The target is a fibronectin type III-like domain-containing protein from Bacteroidota, and the binder is a nanobody. Residues are numbered in sequence along each chain.

Target sequence: MSFKIDIKNTGNIDADEVAQVYVKYPSLDRMPLKELKGFERKTIRKGDTQTFEFKIPLEELMKWDLKANKFMLYKGEYRIFIGGNSDDEQLTAEFQIK

Starting nanobody, the first parent: QVQLQESGGGLVQPGGSLRLSCAASGTTYSFLVMGWYRQAPGKERELVASILGDELTNYAESVEGRFTISRDNVKNTLYLQMNSLKPEDTAMYYCRDNLRKSWGQGTQVTVSS

The two are predicted to dock like this:
Amino acid sequence: MSFKIDIKNTGNIDADEVAQVYVKYPSLDRMPLKELKGFERKTIRKGDTQTFEFKIPLEELMKWDLKANKFMLYKGEYRIFIGGNSDDEQLTAEFQIK
Amino acid sequence: QVQLQESGGGLVQPGGSLRLSCAASGTTYSFLVMGWYRQAPGKERELVASILGDELTNYAESVEGRFTISRDNVKNTLYLQMNSLKPEDTAMYYCRDNLRKSWGQGTQVTVSS
């Protein structure tokens, strides 16, 4: 999956802004995992907005299943977290894999 | 900020079809998790369909096989193709950006003989 977010520097100086993307896996059995899936850093002038782009292949969400003896994309509710170095906001979204 | 505007609602007979559109605007915008929701009078808003990127779709059981969610990344537009409409599908339909928690104003769909 590929997506873009805009991050605005609302501070009073030029700054490096960091965007991190985490994925929380469904709470299955014993594996409530939250993993870093993306990281991007950009310098943003005071008052300016920059676009951060992330590419996260669905294959990177797969986990080895011992019973099936293969990588599987587990069914359930996933959550994406996108945060940065500023106090501005942390974005979250849920999605389902059926 | 993202602004969402739905269109394509209207009055249709049972068994008919409608295509809803949700135009997204703002500076640079790209979909991640988008959804169509509906609210019938006196009921709570419910998820109808969702899409992650352009890859994974989910549907409420009541609409699966009849509705199709899709998107056009060039136009920044989300679609809901509604086929085989039933009176139970009568509701205000809303587009939502689930990442930014932004809602559209809604478009009315009325299915009546």

The structures and the binding outcomes described here were all computed by models; none was measured in a laboratory.

Trial 1 combined two replacements, L32→W and L99→F. Together they likely made the binder, by prediction, a much looser one than the parent. In the parent, L32 in the first binding loop (CDR1) lay against the target's F3 and I80, while L99 in the third loop (CDR3) covered I82, L91, T92 and A93. The model could not place the double variant with confidence, so no new contacts can be read. Bulkier rings may have been too large for these spots, but the pair cannot be separated. The starting design remained the parent.

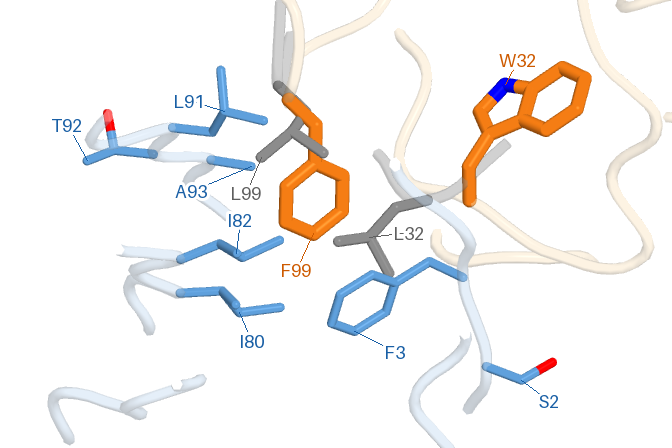
Trial 1, L32→W and L99→F, with the old side chains in gray, the new ones in orange and the target's residues, including F3, I80, I82 and L91, in blue. Throughout, dashed lines are the polar contacts of just the one model drawn; the description keeps to bonds found in a majority of the models.

Trial 2 made four replacements: F31→D, L32→K, L52→K and R100→K. With them, the binder was predicted to show a large loss in affinity relative to the parent. L32 touched the target's F3 and I80, and L52, in the second loop (CDR2), touched M1 and F95. F31 and R100 made only glancing contact. The variant had no reliable modelled position. Three of the changes put a charge where a nonpolar side chain had been, which probably suited the greasy surface poorly, though no single change can be blamed. The parent was unchanged.

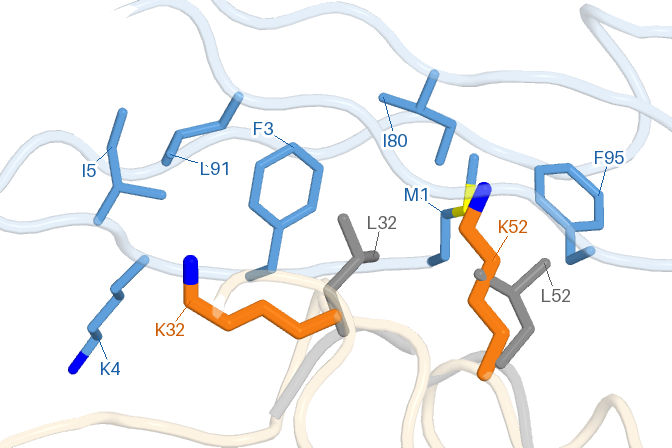
Trial 2, showing L32→K and L52→K laid onto the earlier design's pose, near target residues M1, F3, I80 and F95.

Trial 3 brought in L52→W and L99→M. Put simply, this pair was predicted to make the binder stick to the target more tightly than the parent did. L52 had met only M1 and F95 of the target; W52 kept both and added V23, L61, Y78 and I80. M99 held the same four neighbors as L99. Nearby, the binder's S50, L56 and N58 all gained contact with F95, while L32 lost I80. The broad aromatic side chain at 52 probably buried more nonpolar surface, although M99 arrived with it and its share is unknown. This variant became the parent.

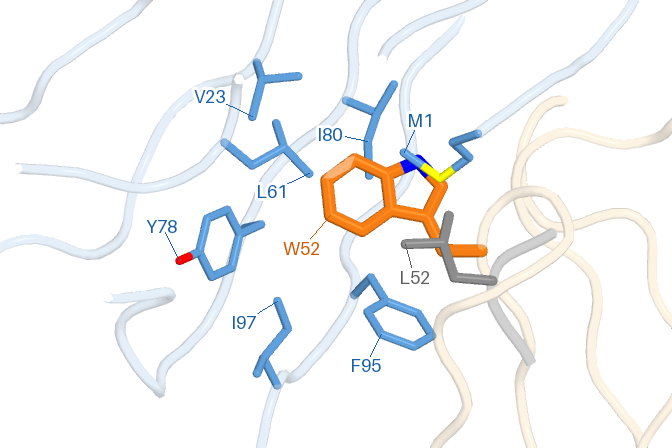
Trial 3, showing L52→W beside target residues M1, V23, L61, Y78, I80 and F95.

Trial 4 tested one replacement, N58→K. According to the prediction, this variant bound the target far worse than the parent. N58, in CDR2, had rested against the target's F95 and K98 and hydrogen-bonded to K98. With lysine there, the model found no dependable placement. Because the change stood alone, the predicted loss belongs to it, and a likely reason is repulsion between two positive charges, the binder's K58 and the target's K98. N58 was kept.

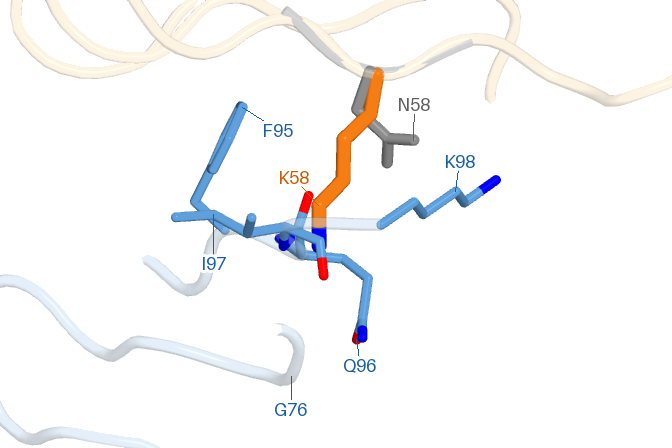
Trial 4, N58→K laid onto the earlier design's pose, near target residues F95, Q96, I97 and K98.

Trial 5 joined M99→L to K101→N, both in CDR3. The two likely made the binder, as modelled, a looser one than the parent. L99 covered the same target residues as M99 had: I82, L91, T92 and A93. K101, however, had used its side chain to hydrogen-bond to the backbone of T92, and N101 made no lasting contact. Asparagine is shorter than lysine and may not have reached. That lost bond is the clearest change, but the trial does not isolate it. The parent stayed in place.

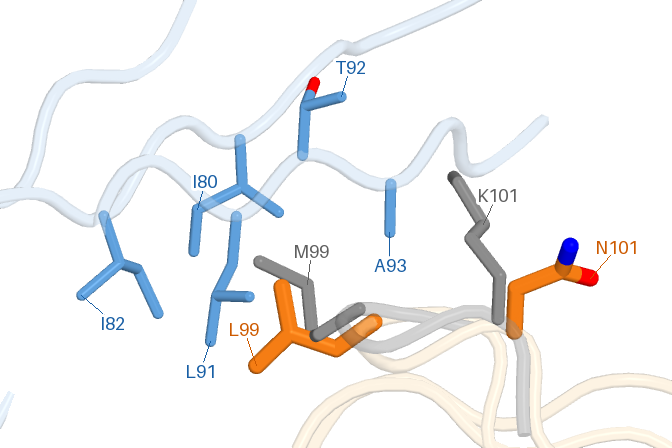
Trial 5, M99→L and K101→N, with target residues I80, I82, L91, T92 and A93.

Trial 6 put together Y29→N in CDR1 and N98→H in CDR3. After these replacements the binder was expected to show a large loss in affinity relative to the parent. Neither original residue did much at the interface: Y29 had no stable target contact, and N98 only brushed T92 and A93. The model gave no trustworthy position for the variant. The contacts do not explain so large a drop, nor which replacement caused it. Neither was carried forward.

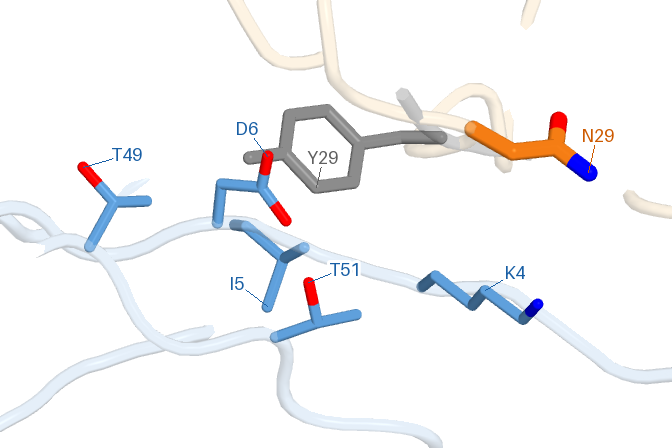
Trial 6, showing Y29→N near target residues K4, I5, D6, T49 and T51.

Trial 7 changed four positions: L32→F, W52→L, N98→K and M99→L. Put simply, the set was predicted to make this binder stick to the target less tightly than the parent. F32 touched the target's M1, F3 and I80, where L32 had met F3 and I82. L99 matched M99, and K98 of the binder still only grazed its surroundings. L52 kept M1 and F95 but gave up V23, L61, Y78 and I80. Losing that nonpolar cover plausibly hurt, though four changes came at once. The parent, with W52, was retained.

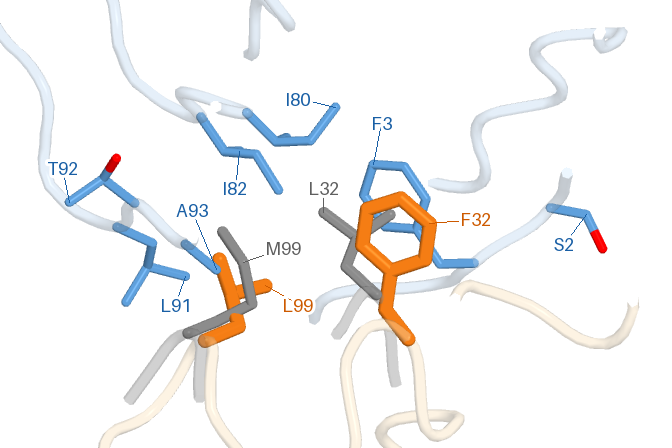
Trial 7, showing L32→F and M99→L, with target residues F3, I80, I82, L91 and A93.

Trial 8 introduced I51→E and D54→W, both in CDR2. According to the prediction, this variant bound the target far worse than the parent. I51 had lightly touched the target's F95, and D54 had skimmed M1 and S2. No confident arrangement emerged for the new pair. A negative charge beside F95 is a poor chemical match and may have contributed, but D54→W could equally be responsible. Both positions kept their original residues.

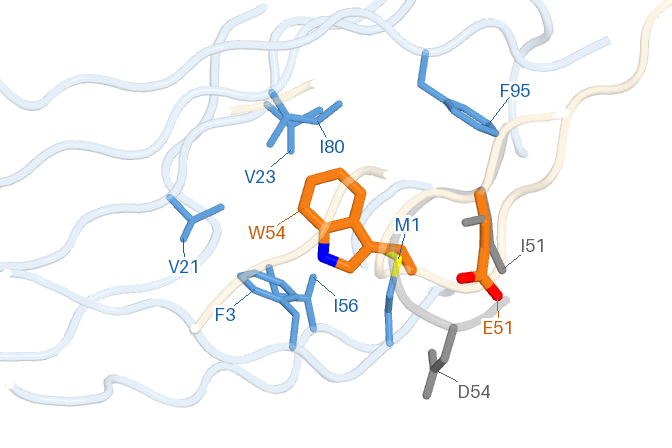
Trial 8, I51→E and D54→W laid onto the earlier design's pose, near target residues M1, F3, I56, I80 and F95.

Trial 9 made the single replacement G53→M. It likely made the binder, according to the model, a much looser one than the parent. G53, in CDR2, sat close to the target's M1 and S2 with only slight contact. Once methionine was there, the complex could not be modelled reliably. Glycine has no side chain, so a long one probably needed room this spot lacked. As the only change, it carries the whole predicted loss. G53 was kept.

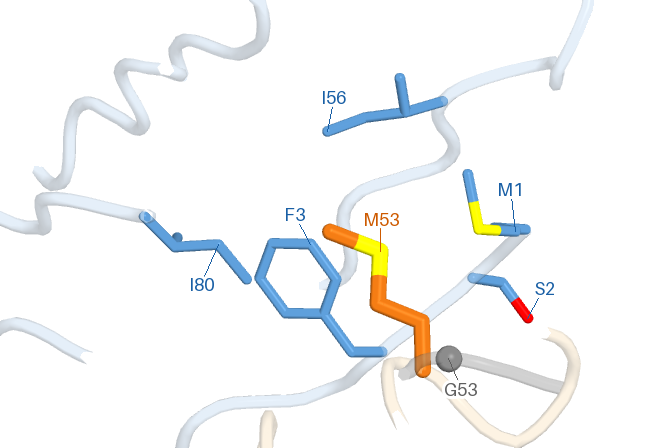
Trial 9, G53→M near target residues M1, S2, F3, I56 and I80.

Trial 10 paired Y29→E in CDR1 with S50→M in CDR2. The binder was then predicted to show a large loss in affinity relative to the parent. Y29 had no stable contact with the target, whereas the small S50 lay against F95. The variant's placement was too uncertain to compare contacts. Methionine is much larger than serine and may have crowded F95, but Y29→E is not ruled out. The parent carried on unchanged.

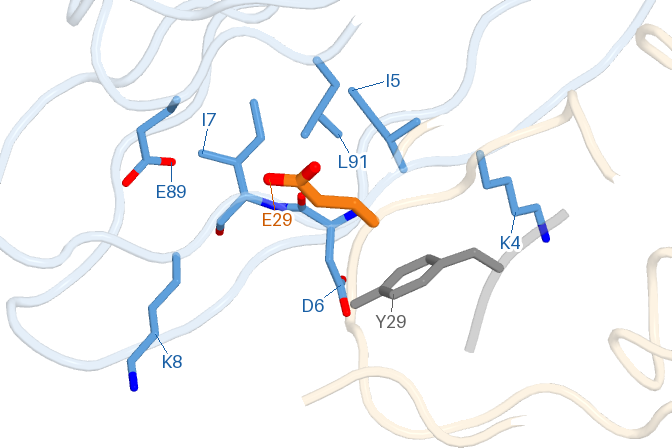
Trial 10, showing Y29→E laid onto the earlier design's pose, near target residues K4, I5, D6, K8 and E89.

Trial 11 tried L32→N alone. Put simply, it was predicted to make this binder stick to the target far less tightly than the parent. L32 had packed against the target's F3 and I82, both nonpolar. With asparagine in its place, the model lost any clear view of the complex. A polar side chain gains little from such neighbors, which is the likely reason. Here position 32 was tested by itself, so the predicted loss is its own. L32 remained.

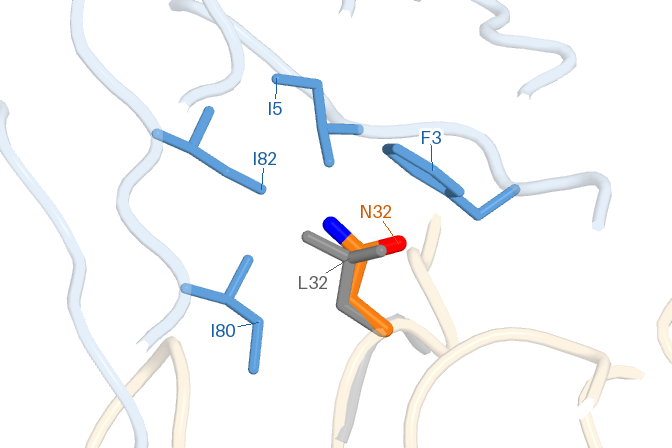
Trial 11, L32→N laid onto the earlier design's pose, near target residues F3, I5, I80 and I82.

Trial 12 was also a single replacement, V33→L. According to the prediction, the variant bound the target far worse than the parent. V33, in CDR1, had rested on the target's A93. Leucine is just as nonpolar but slightly larger, and with it the model settled on no credible position. Size, not polarity, is therefore the likelier problem, suggesting a snug fit. V33 was kept.

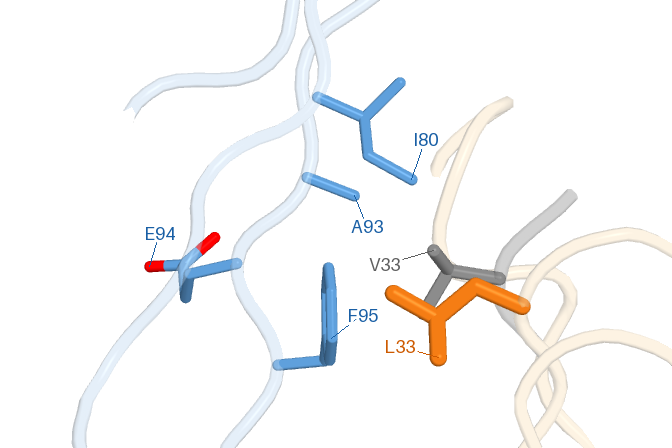
Trial 12, V33→L near target residues I80, A93, E94 and F95.

Trial 13 coupled T27→H in CDR1 with W52→Y in CDR2. These replacements likely made the binder, by computation, a much looser one than the parent. T27 had only grazed the target's D6, while W52 had spread over M1, V23, L61, Y78, I80 and F95. No firm pose was available for the variant. Tyrosine is aromatic too, but smaller and more polar than tryptophan, so it may have covered this patch less well. The test cannot separate that from T27→H. The parent stood.

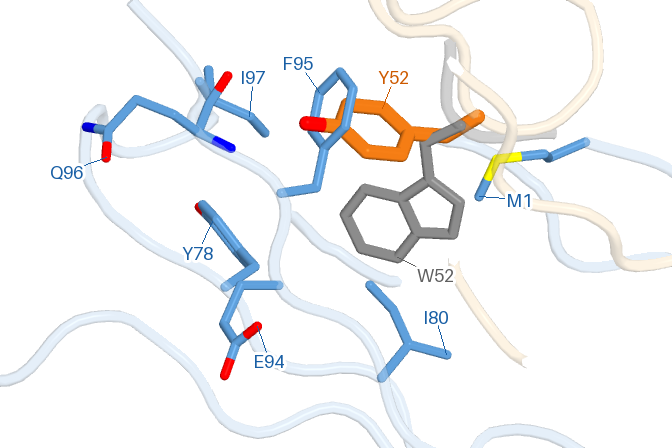
Trial 13, showing W52→Y laid onto the earlier design's pose, near target residues M1, Y78, I80 and F95.

Trial 14 placed D54→L and L56→F in CDR2. With both, the binder was expected to show a large loss in affinity relative to the parent. D54 had lightly met the target's M1 and S2, and L56 had packed against L58 and F95. The modelled complex was too unsure to show what replaced those contacts. Phenylalanine keeps position 56 nonpolar, so greasiness alone was evidently not enough to rescue the pair; beyond that, the contacts give no answer. D54 and L56 were retained.

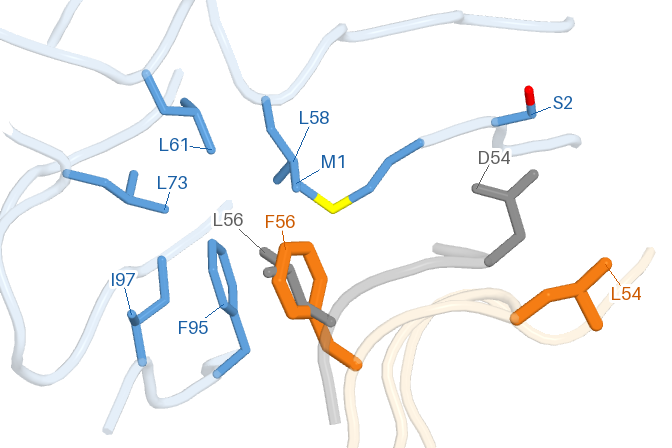
Trial 14, D54→L and L56→F near target residues M1, S2, L58, L61, F95 and I97.

Trial 15 combined T27→K, T57→G, N58→Q and N98→E. Put simply, the set was predicted to make this binder stick to the target more tightly than the parent. Q58 packed on the target's F95, Q96 and I97, and its side chain hydrogen-bonded to the backbone of K98. W52 gave up M1, V23 and Y78 but gained packing and a hydrogen bond at I56, the latter to its backbone. M99 added F3. K27 and G57 had no stable contact, and E98 only grazed T92 and A93. Glutamine's longer, uncharged side chain may have suited position 58, but the four replacements share the result. All four were carried forward.

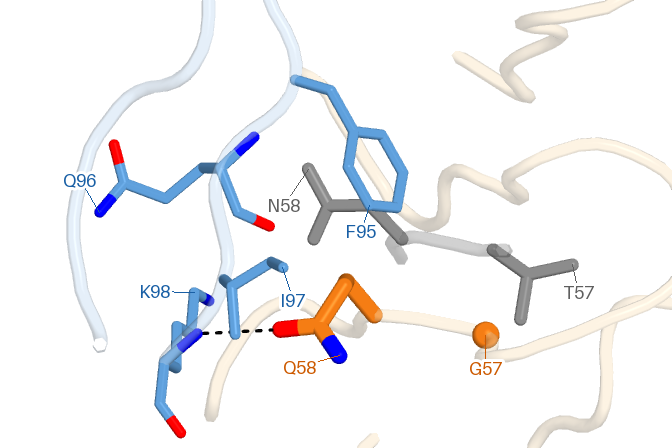
Trial 15, showing T57→G and N58→Q with target residues F95, Q96, I97 and K98.

Trial 16 made one replacement, Y29→Q. According to the prediction, this variant bound the target better than the parent. Y29 had barely met the target's K4, and Q29 made no stable contact at all. Elsewhere, the binder's framework residue R71 came to rest on M1. The replacement earned the predicted gain alone, but these small shifts do not clearly explain it. Q29 was carried forward.

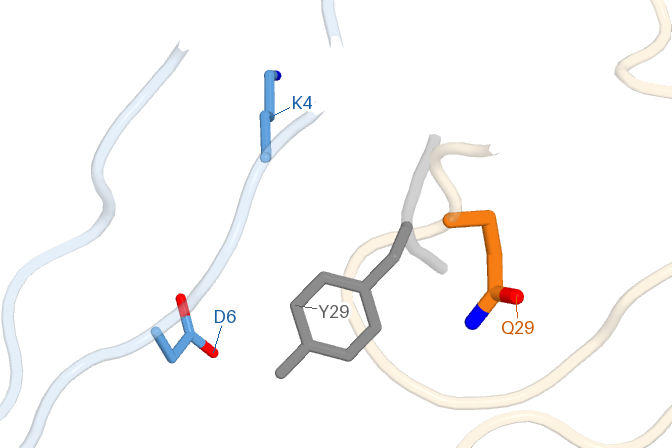
Trial 16, Y29→Q near target residues K4 and D6.

The variant from trial 16 was the best overall, and it was predicted to bind far better than the starting design. Its modelled interface is only moderately certain.

Final nanobody: QVQLQESGGGLVQPGGSLRLSCAASGKTQSFLVMGWYRQAPGKERELVASIWGDELGQYAESVEGRFTISRDNVKNTLYLQMNSLKPEDTAMYYCRDEMRKSWGQGTQVTVSS

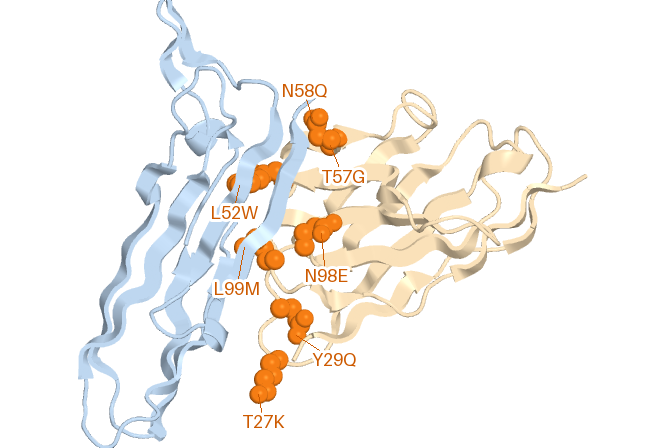
The whole final complex, with the target in pale blue, the binder in pale orange and the side chains that differ from the start as orange spheres.

The predictions favor a binder that covers the target's nonpolar surface, formed by F3, I56, L58, L61, I80, I82, L91, A93 and F95, and that also hydrogen-bonds to the exposed backbone around it. At binder position 52, they favor a broad tryptophan; leucine, tyrosine and lysine all appeared in weaker variants, though always with other changes. Position 32 wants leucine: asparagine failed alone, and lysine, tryptophan and phenylalanine fared badly in combinations. Position 33 wants valine, since even leucine was costly. Position 99 suits a flexible nonpolar side chain. Methionine was in the best design, but leucine made much the same contacts, so the preference between them is unsettled.

Near the target's K98, position 58 wants a neutral polar side chain. Lysine was heavily penalized alone, while glutamine came with a gain shared by three other replacements. K101 is worth keeping for its hydrogen bond to the backbone of T92, and E55 for a similar one to L58, although E55 was never varied. G53 should stay small. Changes at S50, I51, D54 and L56 appeared only in failed pairs, so caution is sensible there, but no single culprit is known. At position 29, glutamine helped on its own for reasons the contacts leave open. Above all, the predictions advise against placing charged or polar groups on the greasy center, and against adding bulk where the fit is already close.